# Mutating a minibinder against a DUF2283 domain-containing protein

A phenylalanine on a β-strand marks this site, offering a partner both an aromatic ring and backbone groups for strand pairing. It belongs to the target, a DUF2283 domain-containing protein from a Candidatus Lokiarchaeota archaeon.

Target sequence: MIAVEKRKEELDFNFKFKTYSNGQLAVFLRDNNGFPIAEISIRDDNVDMNIDEFIFKDYSENITLAEMLYDSNLIKSSNRFVLIGKHLCPICQIVT

Starting 64-residue minibinder: LSARRRIRKGGHYLFEIESPEERRRAEEAIRELLRRAGGGVSLDELFDAVEEALDREAERRAAQ

This is the structural model for those sequences.
């Protein structure tokens, strides 16, 4: 969709995808110059997820970034949450 | 079987949360537990607090 691509192009970041050693999806944000902004995923060996799902670190240093990502519709949350330390983190997918 | 398997209540650290209100109530239960305990709260205690908050919310909805 042209509108979806324009929203992504209006943002000052790009997604970078990797794989953690346990096979789970690792999601990073880089700025337009390729410099790291944030790691927005968390690995958890005790959680089964689909290959396109990740645990979204939407707390602490990522609070403002998470709000932006939710508002931009670049990620979608499921109704499944994981307790990571003292934080409830949603299992999310990147909107494509 | 894997050494990473854990014994827990309600699921393997995984919760189904149907609404933003349910999420807020669960997070409030976590904060309240941490305030009272003053430290030393186990993951199982945090899990139990979340589970109780979600159960209470489900009971509220069923009563409406």
């Amino acid at each position: 969709m042209i509108a979806v691509e324009k929203r992504k192009e209006e943002l000052d970041f790009n997604f970078k995808f990797k794989t953690y050693s346990n096979g789970q999806l690792a999601v990073f944000l880089r700025d337009n110059n390729g410099f790291p902004i944030a790691e927005i995923s968390i690995r958890d060996d005790n959680v089964d997820m689909n290959i396109d799902e990740f645990i979204f670190k939407d707390y602490s240093e990522n609070i403002t970034l998470a709000e932006m990502l939710y508002d931009s519709n670049l990620i979608k949350s499921s109704n499944r949450f994981v307790l990571i330390g003292k934080h409830l983190c949603p299992i999310c997918q990147i909107v494509t | 079987l894997s050494a990473r398997r854990r014994i827990r209540k309600g699921g393997h650290y995984l919760f189904e949360i149907e609404s933003p209100e349910e999420r807020r109530r669960a997070e409030e239960a976590i904060r309240e537990l941490l305030r009272r305990a003053g430290g030393g709260v186990s993951l199982d205690e945090l899990f139990d607090a979340v589970e109780e908050a979600l159960d209470r919310e489900a009971e509220r909805r069923a009563a409406q």

Every structure and effect described here comes from computational prediction, not measurement.

Initially, binder F15 in strand 2 and I17 in the following loop pair their backbones with target F81 and N79, respectively. From binder helix 1, R23 forms a salt bridge with target D58, lies against target F81 and hydrogen-bonds to the target backbone at L88, while binder I30 and L34 rest against target K86. Each step mutates the best design so far, called the template.

## Step 1: L14I

L14I, in binder strand 2, is predicted to boost binding and becomes the template. Leucine rests against target V82, whereas isoleucine meets target V47 and R80. Elsewhere, binder E27 gains contact with target L88, including a hydrogen bond to its backbone, and binder L46 reaches target L83. The benefit may therefore reflect a wider resettling of the interface.

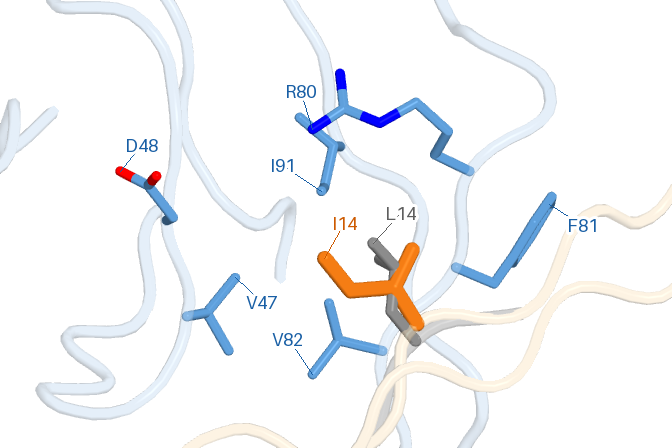
Binder mutation L14I, old side chain in gray and new in orange, with target residues including V47, R80 and V82 in blue. Dashes in these pictures mark polar contacts in a single prediction; only those that persist from model to model count as bonds in the text.

## Step 2: E27Q

In helix 1, E27Q is predicted to be neutral, so the template keeps E27. Glutamate touches target L88 and hydrogen-bonds to its backbone. Glutamine, whose amide can both donate and accept, bonds to the target backbone at K86 and L88 but gives up the packing. The gain and loss may cancel.

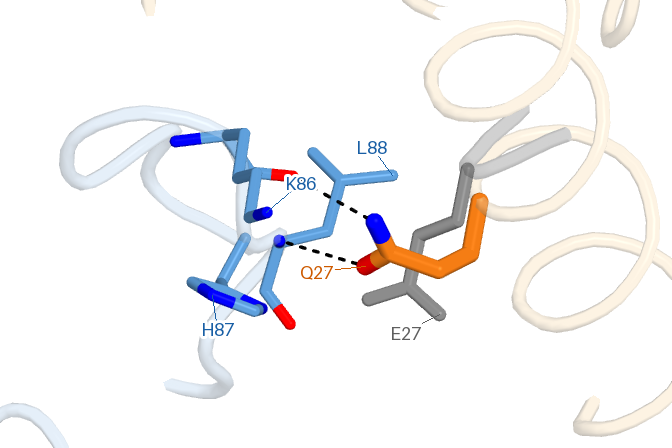
E27Q beside target K86, H87 and L88.

## Step 3: L43Q

Predicted affinity is higher with L43Q in helix 2, and the mutation is kept. Binder L43, which touches target L83 in the starting design, has no consistent partner in this template, and glutamine only grazes target L83 and G85.

Binder Y13 gains a backbone hydrogen bond with target L83, while binder L46 and F47 lose contact with that residue and binder E27 loses its bond to target L88. The longer strand pairing plausibly outweighs these losses.

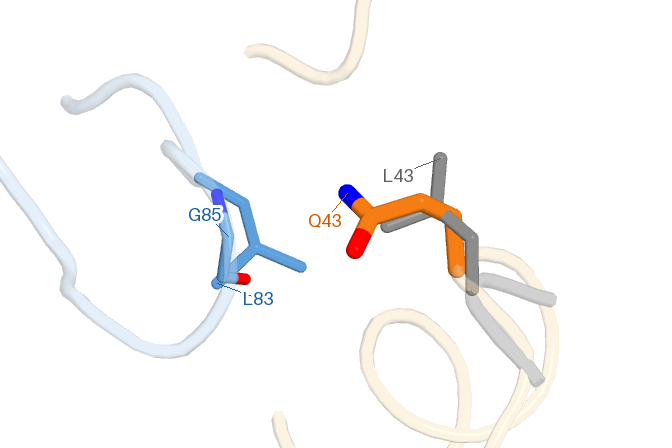
L43Q near target L83 and G85.

## Step 4: F15E and E18R

Together, F15E in strand 2 and E18R in the following loop are predicted to diminish binding sharply. In the template, F15 pairs with target F81 and leans on target L88, while E18 brushes target N79. The variant cannot be placed reliably on the target. A charge beside nonpolar target L88 is a likely cost, but the mutations are not tested separately.

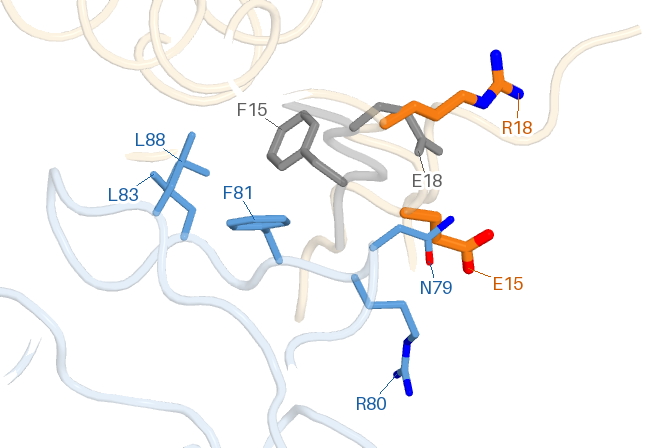
F15E and E18R with target N79, F81, L83 and L88.

## Step 5: R6Y

R6Y, in strand 1, leaves predicted affinity essentially unchanged and is not adopted. Neither arginine nor tyrosine engages the target consistently, which probably explains why exchanging a charge for an aromatic ring matters so little.

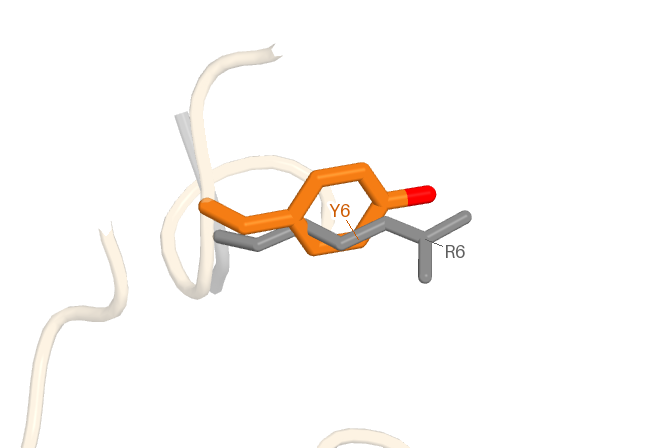
R6Y, with no target residue near enough to draw.

## Step 6: L46F

The helix 2 mutation L46F is predicted to be deleterious, and leucine stays. Leucine only skims target L83, G85 and K86, whereas phenylalanine presses against them. However, binder R23 loses its hydrogen bond to the target L88 backbone. The larger ring may gain local contact at the expense of the fit elsewhere.

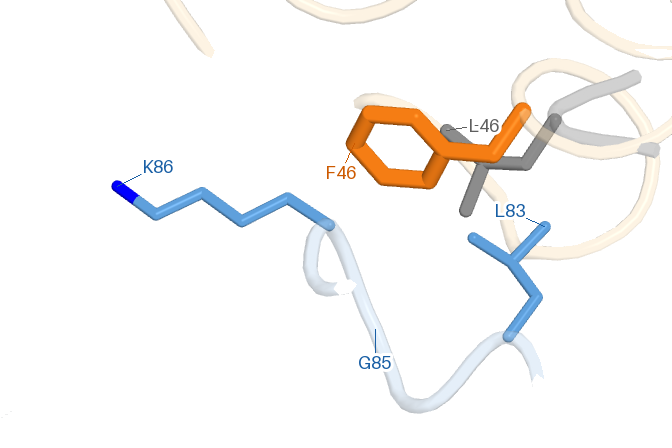
L46F facing target L83, G85 and K86.

## Step 7: S2P, H12L, I14E and V41A

The combination of S2P, H12L, I14E and V41A is predicted to be beneficial, and all four enter the template. Binder loop positions 2 and 41 have no lasting target contact before or after. In strand 2, L12 sits against target N46 and V47, as histidine does.

Binder I14, by now only loosely touching the target, gives way to a glutamate that forms a salt bridge with target R80, and binder Y13 adds packing against target L83. The charge pair is a reasonable explanation, although no single mutation can be credited.

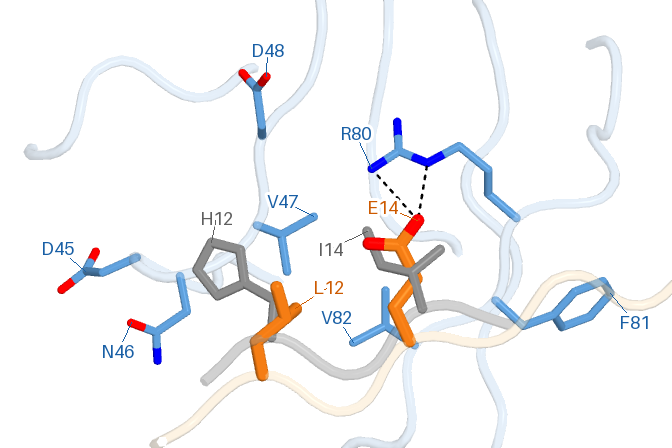
H12L and I14E among target N46, V47, R80 and V82.

## Step 8: R23Q and L46M

Predicted affinity is much lower with R23Q in helix 1 and L46M in helix 2. No dependable bound arrangement emerges. Glutamine is shorter than arginine and uncharged, so it cannot reproduce the salt bridge to target D58 and may not span target F81 and L88. Binder L46 makes only glancing contacts, which points toward R23Q, but L46M may contribute.

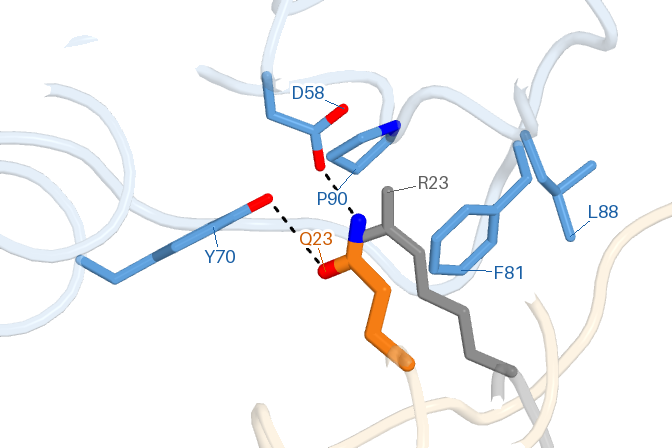
R23Q with target D58, F81 and L88.

## Step 9: I30F

I30F, in helix 1, is predicted to be strongly deleterious. Isoleucine nestles against target K86 and L88, whereas with phenylalanine the binder's position becomes uncertain. Both side chains are hydrophobic, so size or shape is the likely problem.

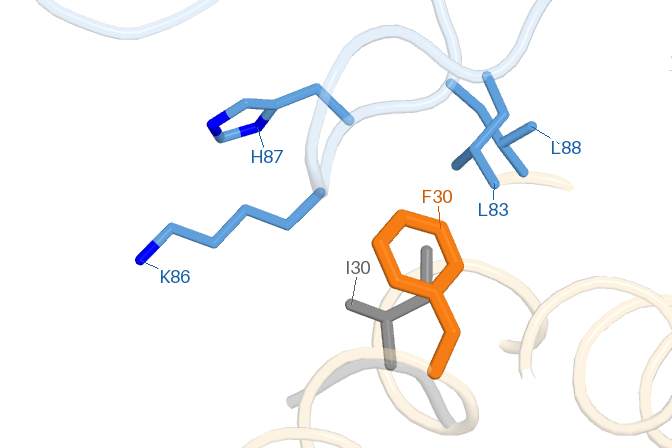
I30F next to target L83, K86, H87 and L88.

## Step 10: E14M and F15L

The strand 2 pair E14M and F15L is predicted to boost binding and is carried forward. Methionine exchanges the salt bridge with target R80 for nonpolar contact with target V82. Leucine keeps the backbone bond to target F81, which requires no particular side chain, but loses the ring's contact with target L88. Binder F47 also returns to target L83. Better overall hydrophobic fit may repay the lost charge pair, though each mutation's share is unknown.

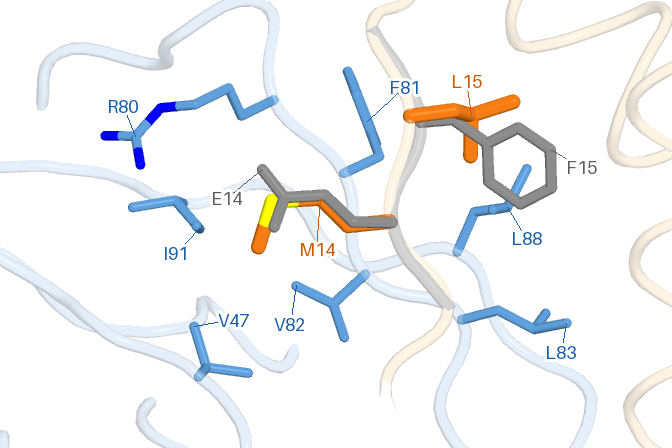
E14M and F15L alongside target R80, F81, V82 and L88.

## Step 11: M14H

With M14H in strand 2, predicted affinity is far lower. Histidine lies against target R80 instead of V82. Binder Y13 abandons target L83 and pairs with the target N46 backbone, while binder E16 loses target N79. New contacts from binder L12 to target D48 and binder I17 to target L88 apparently cannot offset the disturbed strand pairing.

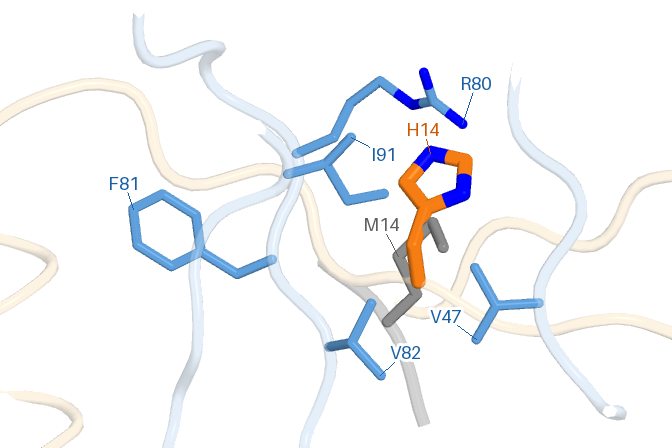
M14H near target V47, R80 and V82.

## Step 12: L34N

L34N, in helix 1, is predicted to diminish binding greatly. Both side chains touch target K86, but binder V50 loses its contact with target L88. Lysine has a long hydrocarbon stem, which leucine probably covers better than the small, polar asparagine can.

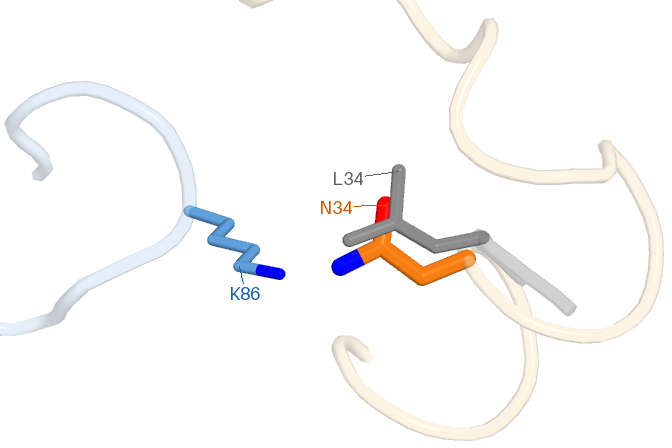
L34N beside target K86.

## Step 13: R23A, E27L, Q43N and V50L

Combining R23A and E27L in helix 1 with Q43N and V50L in helix 2 is predicted to be highly deleterious. The variant has no trustworthy placement. Alanine cannot supply the salt bridge from binder R23 to target D58, and asparagine may be too short for the bond that Q43 now makes to the target L83 backbone. Binder V50 and, faintly, E27 touch target L88 in the template, so any of the four could contribute.

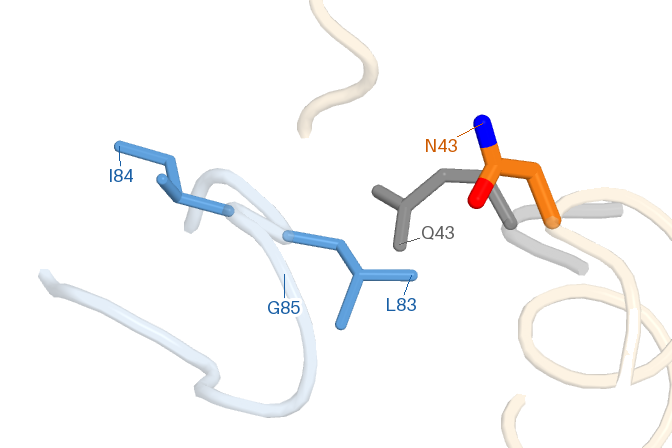
Q43N, overlaid on the template's pose, with target L83, I84 and G85.

## Step 14: L46F

On the current template, L46F in helix 2 gives much lower predicted affinity. Leucine's light touches on target L83, G85 and K86 become firmer contact with K86 alone. Binder G10 gains a hydrogen bond to target N46, but binder V50 loses target L88. As in step 6, a ring here costs an interaction with target L88, suggesting that it displaces its neighbours.

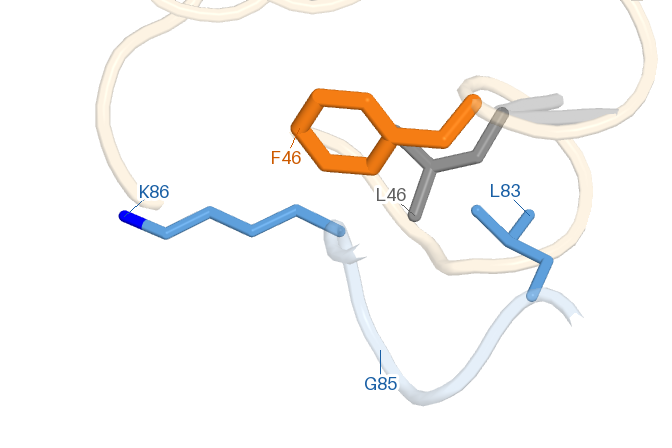
L46F with target L83, G85 and K86.

## Step 15: G11N, A26K, L34V and Q43M

G11N in a loop, A26K and L34V in helix 1, and Q43M in helix 2 are jointly predicted to diminish binding severely. In the template, G11 lightly touches target N46, A26 grazes target L88, and L34 covers target K86. Larger residues at 11 and 26 might crowd the interface, and methionine lacks the hydrogen-bonding amide of binder Q43. The modelled complex is too uncertain to identify the cause.

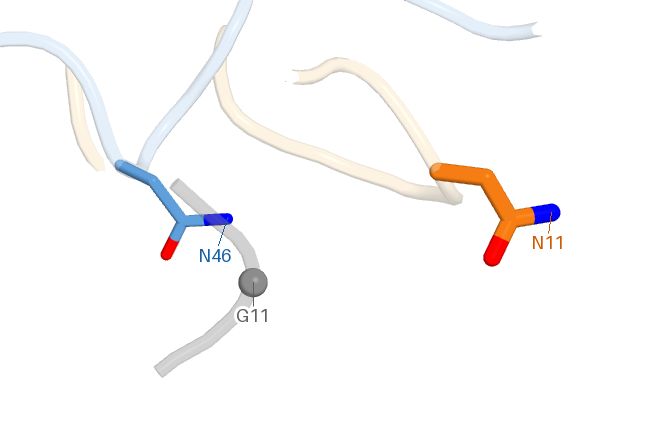
G11N, superimposed on the template's pose, near target N46.

## Step 16: M14I

Returning isoleucine to strand 2 through M14I is predicted to be strongly deleterious. Contact moves from target V82 to target V47 and R80, binder I17 gains target L88, and binder E16 loses target N79.

The same switch of partners at position 14 accompanies an improvement in step 1, so those contacts alone do not explain the result. Here isoleucine replaces a different residue, amid different neighbours.

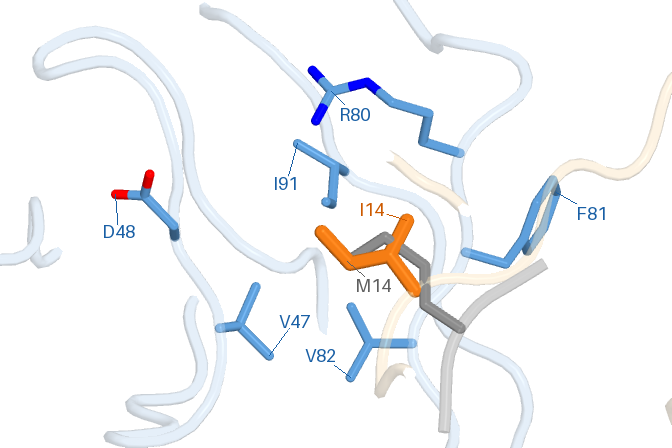
M14I among target V47, R80, F81 and V82.

## Step 17: L12V, M14I, G38E and Q43P

Predicted affinity falls steeply with L12V, M14I, G38E and Q43P. In strand 2, V12 keeps target N46 but loses target V47, and I14 makes only faint contacts. Binder loop position 38 remains unengaged, while binder E16 again loses target N79. In helix 2, proline removes the hydrogen bond to target L83 and may strain the helix. M14I alone is costly on this template, so what the others add is unclear.

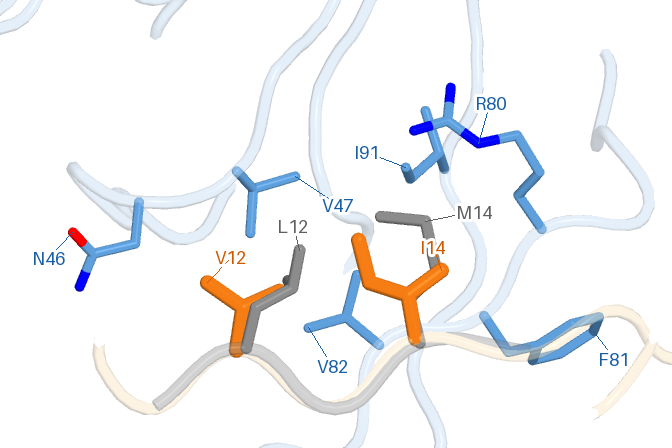
L12V and M14I with target N46, V47, R80 and V82.

## Step 18: I17L and I30E

I17L, in the loop after strand 2, and I30E, in helix 1, together give far lower predicted affinity. In the template, I17 pairs with target N79 and rests on target F81, while I30 meets target K86 and L88. The variant finds no well-defined binding mode. Glutamate might seem a good partner for lysine, but burying its charge beside target L88 could be expensive. I17L may also contribute.

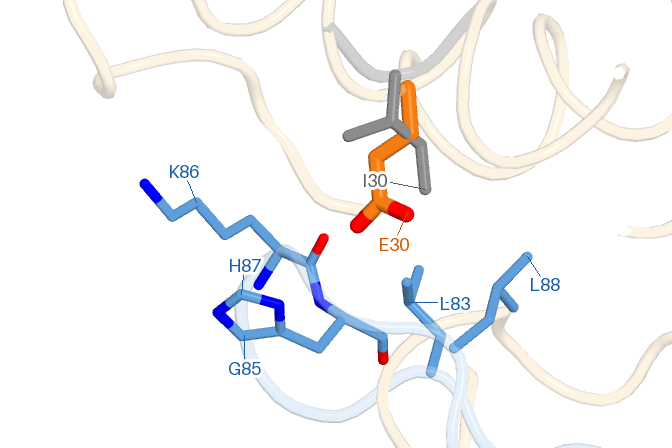
I30E, placed on the template's pose, beside target K86, H87 and L88.

## Step 19: R23F

R23F, in helix 1, is predicted to diminish binding drastically, and the binder can no longer be positioned with confidence. Phenylalanine could in principle lie against target F81, but it offers neither a charge for target D58 nor a donor for the target L88 backbone. This single mutation supports the inference that losing R23 also matters in steps 8 and 13.

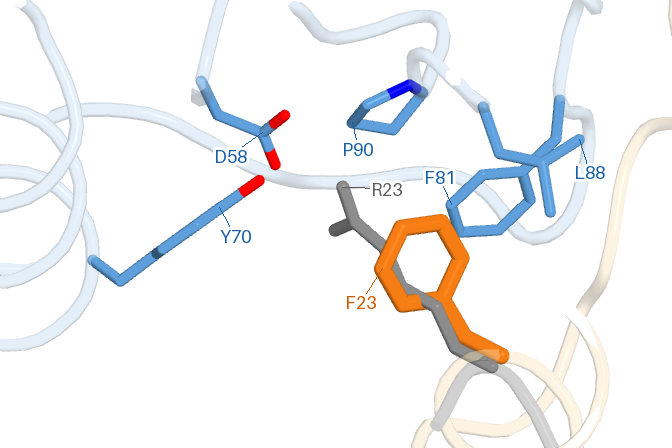
R23F, overlaid on the template's pose, with target D58, F81 and L88.

## The final design

The best design is the template from step 10, with predicted affinity far higher than at the start. Its net mutations are S2P, H12L, L14M, F15L, V41A and L43Q.

Final sequence: LPARRRIRKGGLYMLEIESPEERRRAEEAIRELLRRAGGGASQDELFDAVEEALDREAERRAAQ

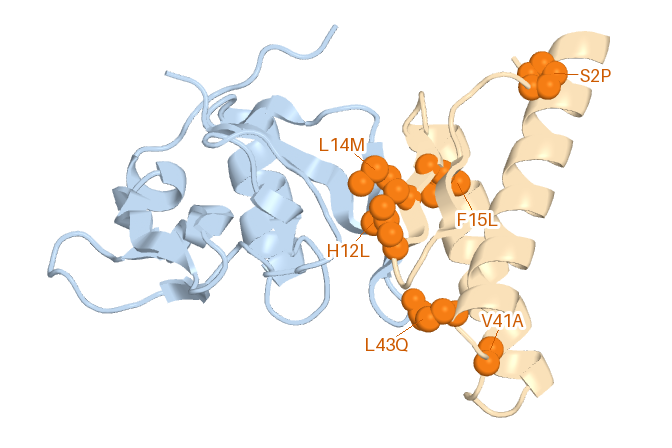
The final complex, with the target pale blue, the binder pale orange and side chains that differ from the start as orange spheres.

## What this target wants from a binder

The predictions favor a strand paired along the target's own, with binder Y13, L15 and I17 bonding through their backbones to target L83, F81 and N79. Binder L12 covers target N46 and V47, and binder E16 and E18 also engage target N79. Position 14 depends on context: in the final setting, flexible, nonpolar methionine against target V82 is much preferred to histidine or isoleucine.

On helix 1, the predictions favor arginine at 23, combining charge, reach and hydrogen bonding toward target D58, F81 and L88. They also favor medium-sized aliphatic residues, with I30 against target K86 and L88 and L34 against target K86. On helix 2, glutamine at 43 bonds to the target L83 backbone, while binder F47 and V50 cover target L83 and L88.

The substitutions to avoid, by these predictions, are phenylalanine at binder positions 23, 30 and 46 and asparagine at 34. Glutamate at 15 or 30 is also suspect, although each appears only alongside another mutation.